# Design review: a nanobody against a Gemmobacter DUF6455 protein

A helical tryptophan is the only aromatic residue in this site on the DUF6455 domain-containing protein from Gemmobacter. The site also includes the face of another helix and an aspartate-bearing loop.

Target: MLANPRTQAHIQLMTRMARVVGADLDHLGDAEWSVALERCCACANPGSCEDWLDDNSDGAPQPPRFCPNRKLMTAAAG

Starting nanobody: QVQLVESGGSLVQPGGSLRLSCAASGRTSDLLYMGWFRQAPGKEREFVAAINLNGGRTNYADSAKGRFTLSRDNTKNTVYLQMNSLKPDDTAVYYCAAVEYYIRPSSGGFWQYWGQGTQVTVSS

The predicted pose of the binder on its target:
């Protein structure tokens, strides 16, 4: 399946966020993954997300408050 | 930035076994998954198996389950696909793939790096 560039960019942002907060997204079920990706693709703040990730590249305890996957990422970090 | 080189493709008889290798080189520290796809003549490329490089969790296509085993060596830059009980339907070019992102490997996600392929032929 060929992926569109916008979806690919959001998958990249989700992966960067997971690394910054120490979340392991491999354990998500298919439905949970689909919801997470849909949330990220619909997010109004991709530029702010990139800026935040750049500013927090050494790590953070949780995602920024505007992140639609904040609870999911926090739970996946244990 | 990452190069993948497959090896081990050969001609084997039905019921035989074969072990494919894929060596990753270059900037490999951010790789999250490595896996294998295959493409038979006249068919679309299809997923075979993948491994999460951090935890070792594997995923297999239904056609591979019970016959193929994906593993990773101690160097962490090489993966192996052990293929047992081979059938003529397994004849294909086998491609190694790798990615730095979380994806759903079995659903055909966004694989980033690809090898050149190695031919496996299962025939009498």
């Amino acid at each position: 399946m060929l992926a569109n560039p916008r979806t690919q960019a959001h998958i990249q942002l989700m992966t960067r966020m997971a690394r910054v907060v120490g979340a392991d997204l491999d354990h998500l079920g298919d439905a949970e993954w689909s919801v997470a990706l849909e949330r990220c693709c619909a997010c109004a703040n991709p530029g702010s997300c990139e800026d935040w990730l750049d500013d927090n590249s050494d790590g953070a305890p949780q995602p920024p408050r505007f992140c639609p996957n904040r609870k999911l990422m926090t739970a996946a970090a244990g | 930035q990452v190069q993948l080189v497959e090896s081990g493709g050969s001609l084997v008889q039905p019921g035989g076994s074969l072990r494919l290798s894929c060596a990753a080189s270059g900037r490999t520290s951010d790789l999250l998954y490595m896996g294998w796809f295959r493409q038979a003549p006249g068919k679309e490329r299809e997923f075979v198996a993948a491994i999460n490089l951090n935890g070792g969790r594997t995923n297999y296509a239904d056609s591979a389950k019970g016959r193929f085993t994906l593993s990773r060596d101690n160097t962490k830059n090489t993966v192996y696909l052990q293929m047992n009980s081979l059938k003529p339907d397994d004849t294909a070019v086998y491609y190694c793939a790798a990615v730095e992102y979380y994806i759903r490997p079995s659903s055909g996600g966004f694989w980033q790096y690809w090898g050149q392929g190695t031919q496996v032929t299962v025939s009498s």

All structures and binding outcomes here are computer predictions, not measurements. Numbering runs sequentially along each chain, without an antibody scheme.

Initially, binder Y33, N52 and R57 hydrogen-bond to target D26, while CDR3 reaches both helices, including target W33.

## 1. Y102->L and G109->Y

Bottom line on Y102->L with G109->Y: far poorer predicted binding. In CDR3, Y102 lies against target T15, A18, D24, L25, D26 and W33, while G109 grazes target M1. No reliable pose emerges, perhaps because leucine cannot cover the ring's broad footprint.

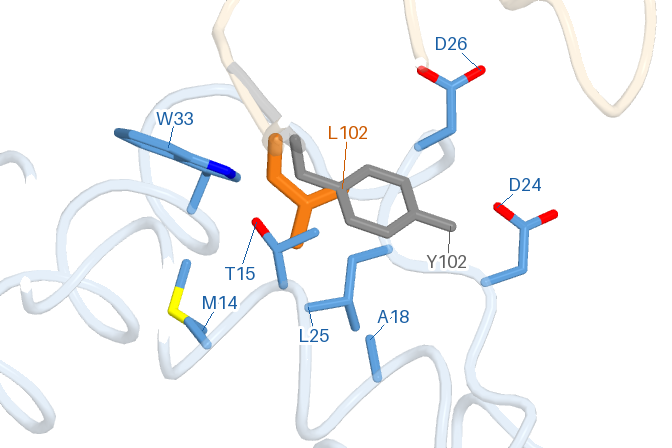
Y102->L near target T15, D26 and W33, with the old side chain gray, the new one orange and target residues blue. These views use one predicted model apiece and draw its polar contacts as dashes; some don't hold up in repeat predictions, and the text doesn't count them.

## 2. Y102->F and R104->Y

The Y102->F, R104->Y candidate's predicted affinity drops sharply. CDR3's R104 normally forms a salt bridge with target D30, hydrogen-bonds to the L28 backbone and rests on W33. The pose becomes uncertain, and losing either arginine's charge or Y102's hydroxyl could be responsible.

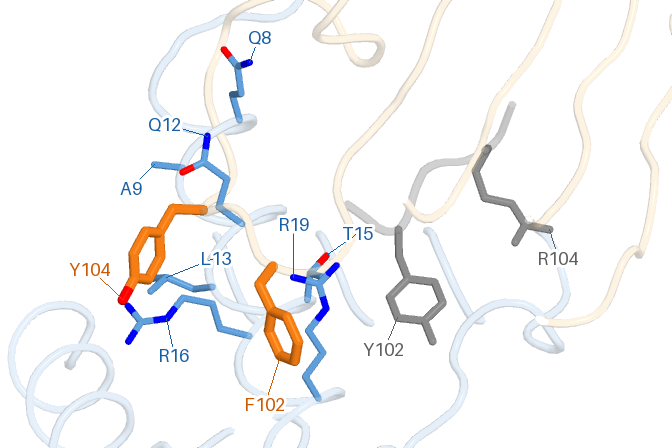
Y102->F and R104->Y overlaid on the earlier pose, with target Q12, T15 and R19.

## 3. Y101->R and R104->Y

With Y101->R and R104->Y, modelled binding strength shrinks greatly. CDR3's Y101 touches target I11 and hydrogen-bonds to Q12. The candidate cannot be placed reliably; it puts positive charge by an arginine-bearing helix and removes it near target D30, both plausibly unfavorable.

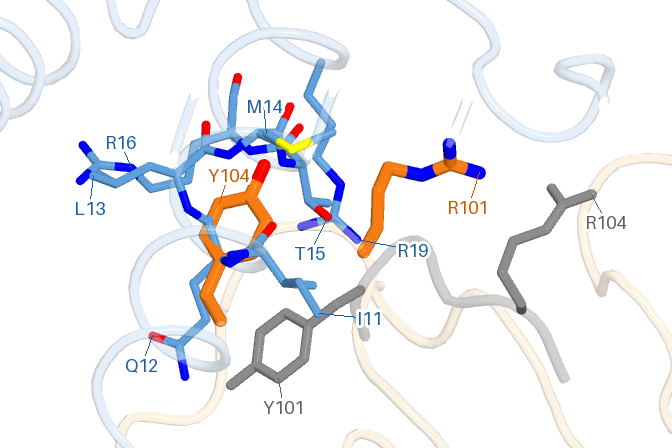
Y101->R and R104->Y overlaid on the earlier pose, with target I11, Q12 and R16.

## 4. Y33->T and G108->K

Y33->T with G108->K comes down to much weaker predicted binding. CDR1's Y33 both leans on and hydrogen-bonds to target D26, whereas CDR3's G108 has no steady partner. Threonine may be too short to reach, though no dependable pose shows this.

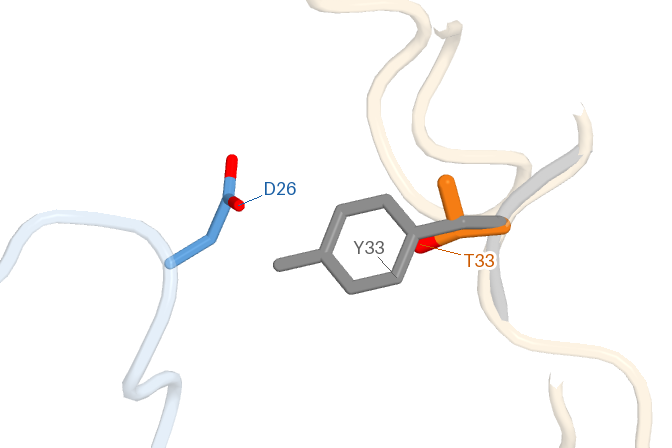
Y33->T overlaid on the earlier pose, with target D26.

## 5. N54->R and Y101->K

The N54->R, Y101->K candidate's computed affinity falls steeply. CDR2's N54 has no lasting contact to lose, but Y101 sits against target I11 and Q12. The pose is unresolved, and added positive charge near target R19 is a possible cause.

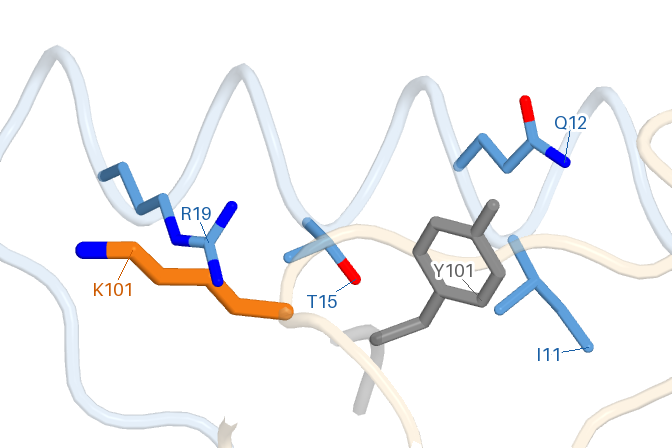
Y101->K overlaid on the earlier pose, with target I11, Q12 and R19.

## 6. R57->D and Y102->D

For R57->D with Y102->D, expected binding strength shrinks drastically. Both original residues contact target D26, CDR2's R57 through a hydrogen bond to its backbone. No convincing complex forms, plausibly because two new carboxylates repel this acidic loop.

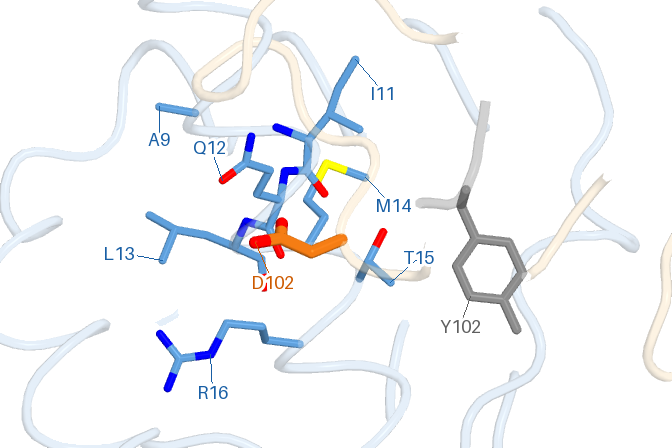
Y102->D overlaid on the earlier pose, with target I11, Q12 and T15.

## 7. R104->K and F110->V

Bottom line on R104->K with F110->V: poorer predicted binding. Lysine keeps the contacts with target L28 and W33 but loses the D30 salt bridge. Further along CDR3, valine retains target A3 and trades T7 and I11 for Q8. Either the lost ion pair or reduced hydrophobic cover could matter.

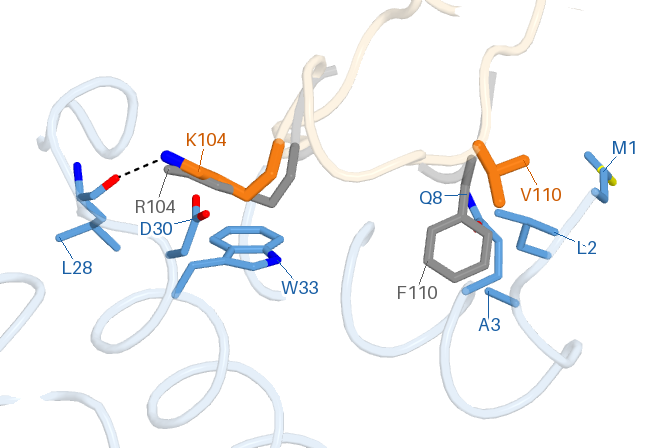
R104->K and F110->V with target A3, Q8, D30 and W33.

## 8. N54->S and W111->I

The N54->S, W111->I candidate's predicted affinity decreases. Neither position steadily touches the target, before or after. However, binder Y101 loses its hydrogen bond to target Q12, Y102 leaves target A18, and F110 leaves target T7. W111 may therefore help shape CDR3.

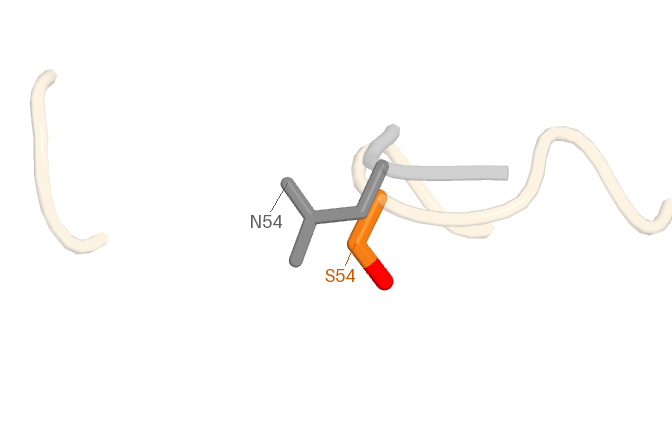
N54->S, with no target residue close enough to draw.

## 9. Y101->H and Y102->W

With Y101->H and Y102->W, computed binding strength falls greatly. The two tyrosines span the target from I11 to W33, and their replacements find no trustworthy pose. Aromatic character alone seems insufficient, and tryptophan may be too bulky between helix and loop.

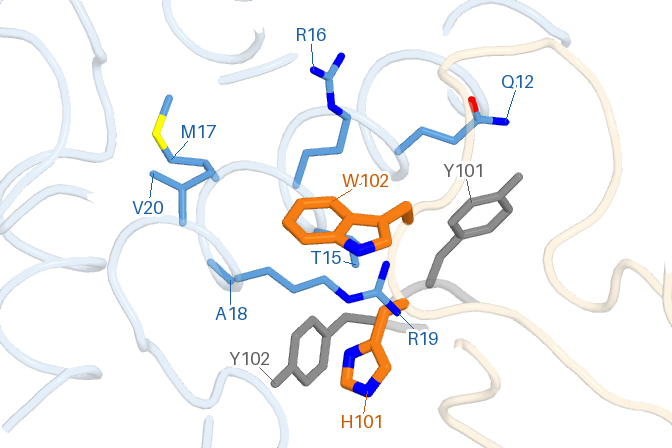
Y101->H and Y102->W overlaid on the earlier pose, with target T15, A18 and R19.

## 10. R104->W and F110->H

The verdict on R104->W with F110->H: far poorer modelled binding. The changes remove the charge facing target D30 and put a more polar ring where phenylalanine meets target A3, T7 and I11. Either could explain the uncertain placement. The starting design remains the running best.

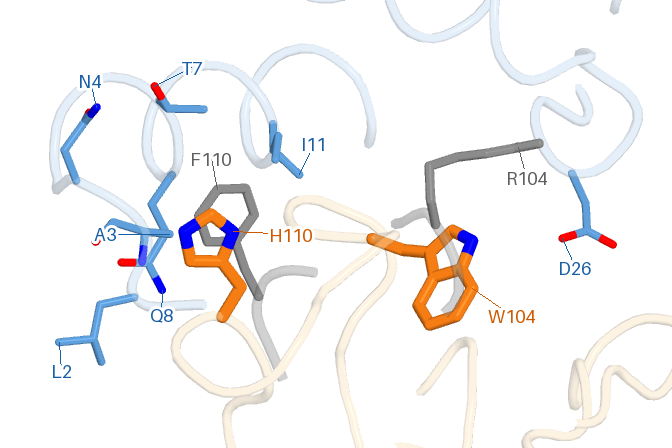
R104->W and F110->H overlaid on the earlier pose, with target A3, T7 and I11.

## 11. L32->I and Y101->N

The L32->I, Y101->N candidate's predicted affinity increases. Asparagine gives up the hydrogen bond to target Q12 but still touches I11 and Q12, and adds T15. In CDR1, I32 brushes target T15 and R19, where leucine has no steady contact. A compact, neutral residue at 101 may fit this helix better, though neither change is isolated. Both carry forward.

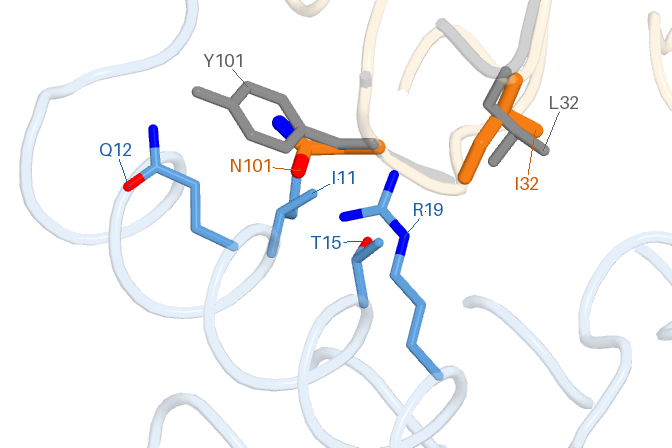
L32->I and Y101->N with target I11, Q12, T15 and R19.

## 12. S107->I and G109->E

For S107->I with G109->E, modelled binding strength grows. E109 keeps glycine's backbone hydrogen bond to target A3 and adds packing against L2 and A3; I107, like serine, has no steady partner. Binder Y102 gains a backbone hydrogen bond to target W33, and binder I103 settles against that ring. Meanwhile Y102 releases target D24 and F110 releases target T7, suggesting that CDR3 shifts toward the tryptophan. Both changes join the running best.

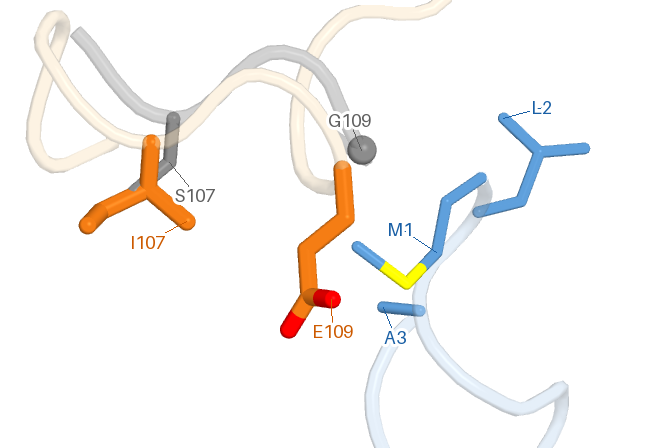
S107->I and G109->E with target M1, L2 and A3.

## 13. R57->Q and Y102->W

Bottom line on R57->Q with Y102->W: much poorer predicted binding. In the running best, R57 also forms a salt bridge with target D26, which neutral glutamine cannot supply. Tryptophan may again crowd Y102's place by target T15, A18 and L25, but the pose is too uncertain to tell.

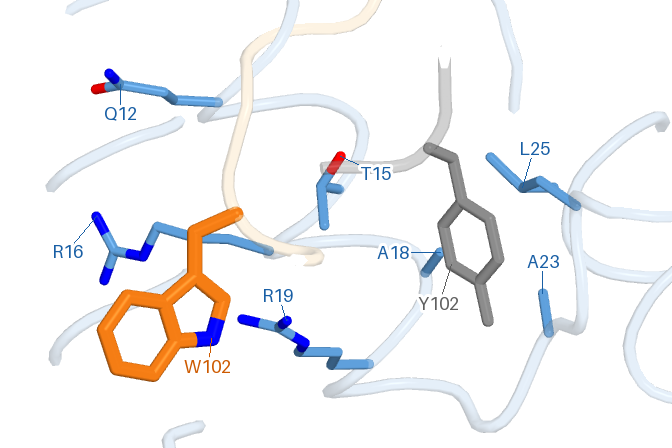
Y102->W overlaid on the earlier pose, with target T15, A18 and L25.

## 14. I103->L and R104->S

The I103->L, R104->S candidate's expected affinity drops sharply. Both original residues rest on target W33, and R104 also pairs with target D30 and hydrogen-bonds to S34. No clear pose results; serine probably lacks the reach for those contacts.

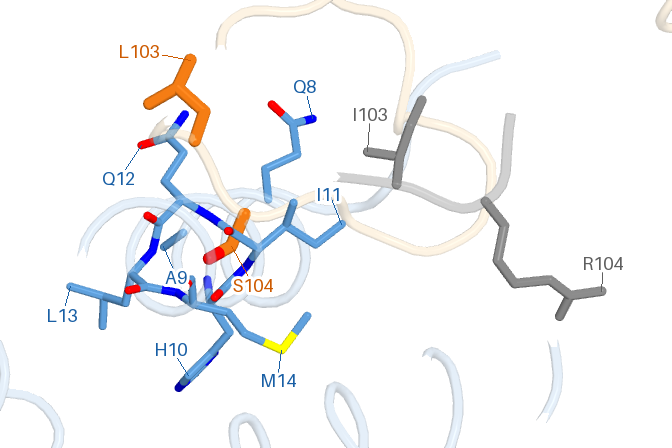
I103->L and R104->S overlaid on the earlier pose, with target Q8, I11 and Q12.

## 15. G55->S and V99->T

With G55->S and V99->T, predicted binding strength grows. In CDR2, S55 just reaches target D26, where glycine has no steady contact. CDR3 position 99 has no lasting partner in either form. These contacts do not explain the gain. Both changes are kept.

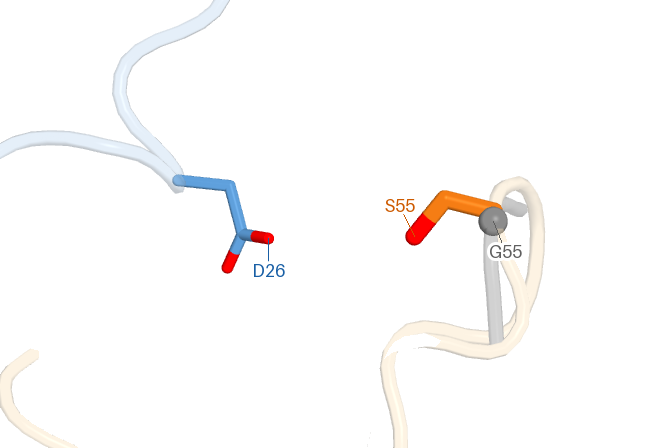
G55->S with target D26.

## 16. N54->S and S106->G

N54->S with S106->G leaves predicted binding essentially unaffected. Neither loop position engages the target steadily, before or after, and the changes are not kept. Tolerance of S54 here points toward W111->I as the problem in candidate 8, although the backgrounds differ.

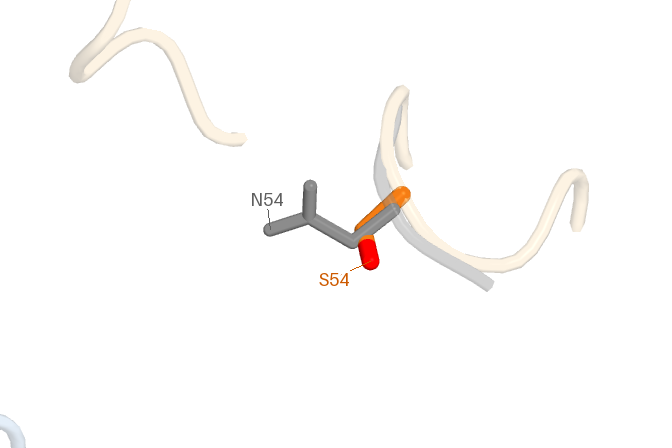
N54->S, with no target residue within drawing range.

## 17. Y102->I and R104->M

The Y102->I, R104->M candidate's computed affinity decreases greatly. Isoleucine removes the ring between target T15 and L25, and methionine offers length without arginine's polar bonds to target D30 and S34. The absence of a reliable pose suggests that hydrophobicity alone cannot serve both positions.

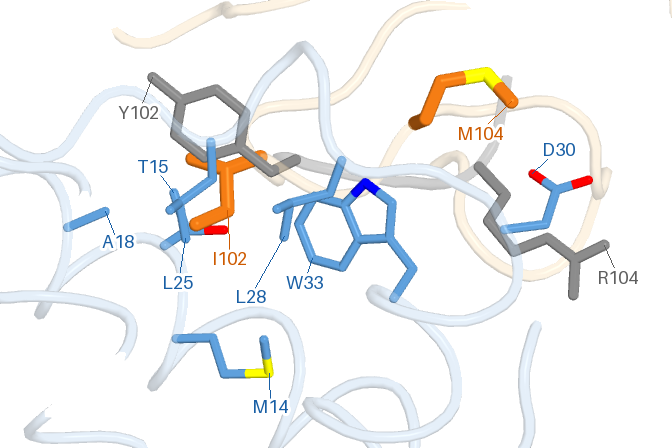
Y102->I and R104->M with target T15, L25, D30 and W33.

## 18. E100->D and R104->K

For E100->D with R104->K, modelled binding strength persists at about the same level. CDR3's D100 retains the backbone hydrogen bond to target R19. Lysine still contacts target D30, W33 and S34 but loses the salt bridge. A new one between binder D30 and target R19 may compensate. Neither change is kept.

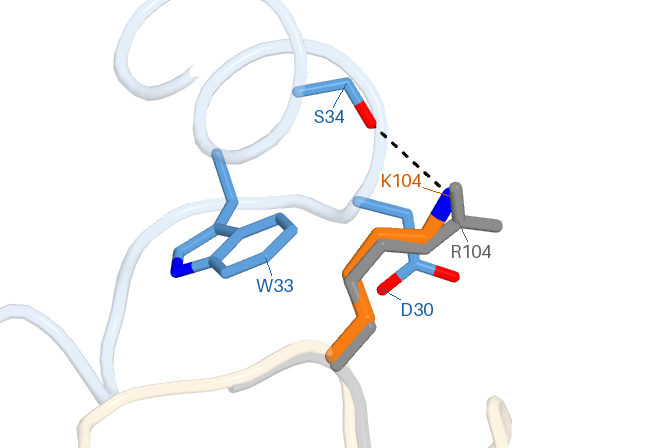
R104->K with target D30, W33 and S34.

## The final design and what the target wants

Candidate 15 is the overall best, with far better predicted binding than the start. It carries L32->I, G55->S, V99->T, Y101->N, S107->I and G109->E.

Final nanobody: QVQLVESGGSLVQPGGSLRLSCAASGRTSDLIYMGWFRQAPGKEREFVAAINLNSGRTNYADSAKGRFTLSRDNTKNTVYLQMNSLKPDDTAVYYCAATENYIRPSIGEFWQYWGQGTQVTVSS

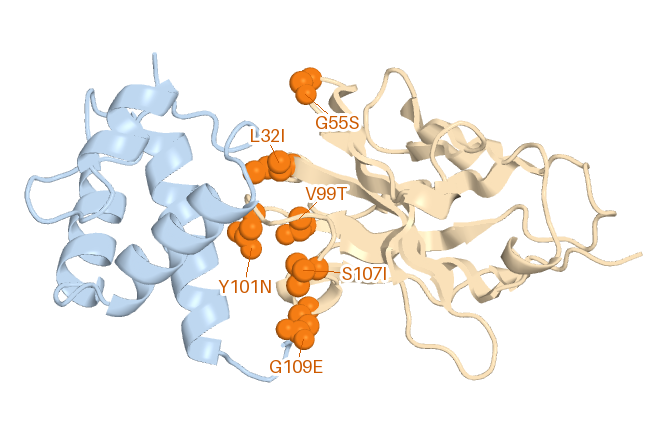
The final complex, with the target pale blue, the binder pale orange and changed side chains as orange spheres.

The predictions favor tyrosine at binder position 102, bridging the target's T15 helix and D26 loop, and a long cationic side chain at 104, facing target D30, W33 and S34. They favor hydrogen-bond donors (binder Y33, N52 and R57) around target D26, and hydrophobic binder I103 and F110 against target W33, with F110 also covering I11. Binder positions 30 and 100 hold target R19 through backbone hydrogen bonds. Compact, neutral N101 appears to suit the helix face, and E109 the target's N-terminus.

Because all changes come in pairs, individual preferences remain inferences. With that limit, the predictions argue against replacing Y102, removing the charge at 57 or 104, shortening Y33, placing a cation at 101, or shrinking F110 or W111.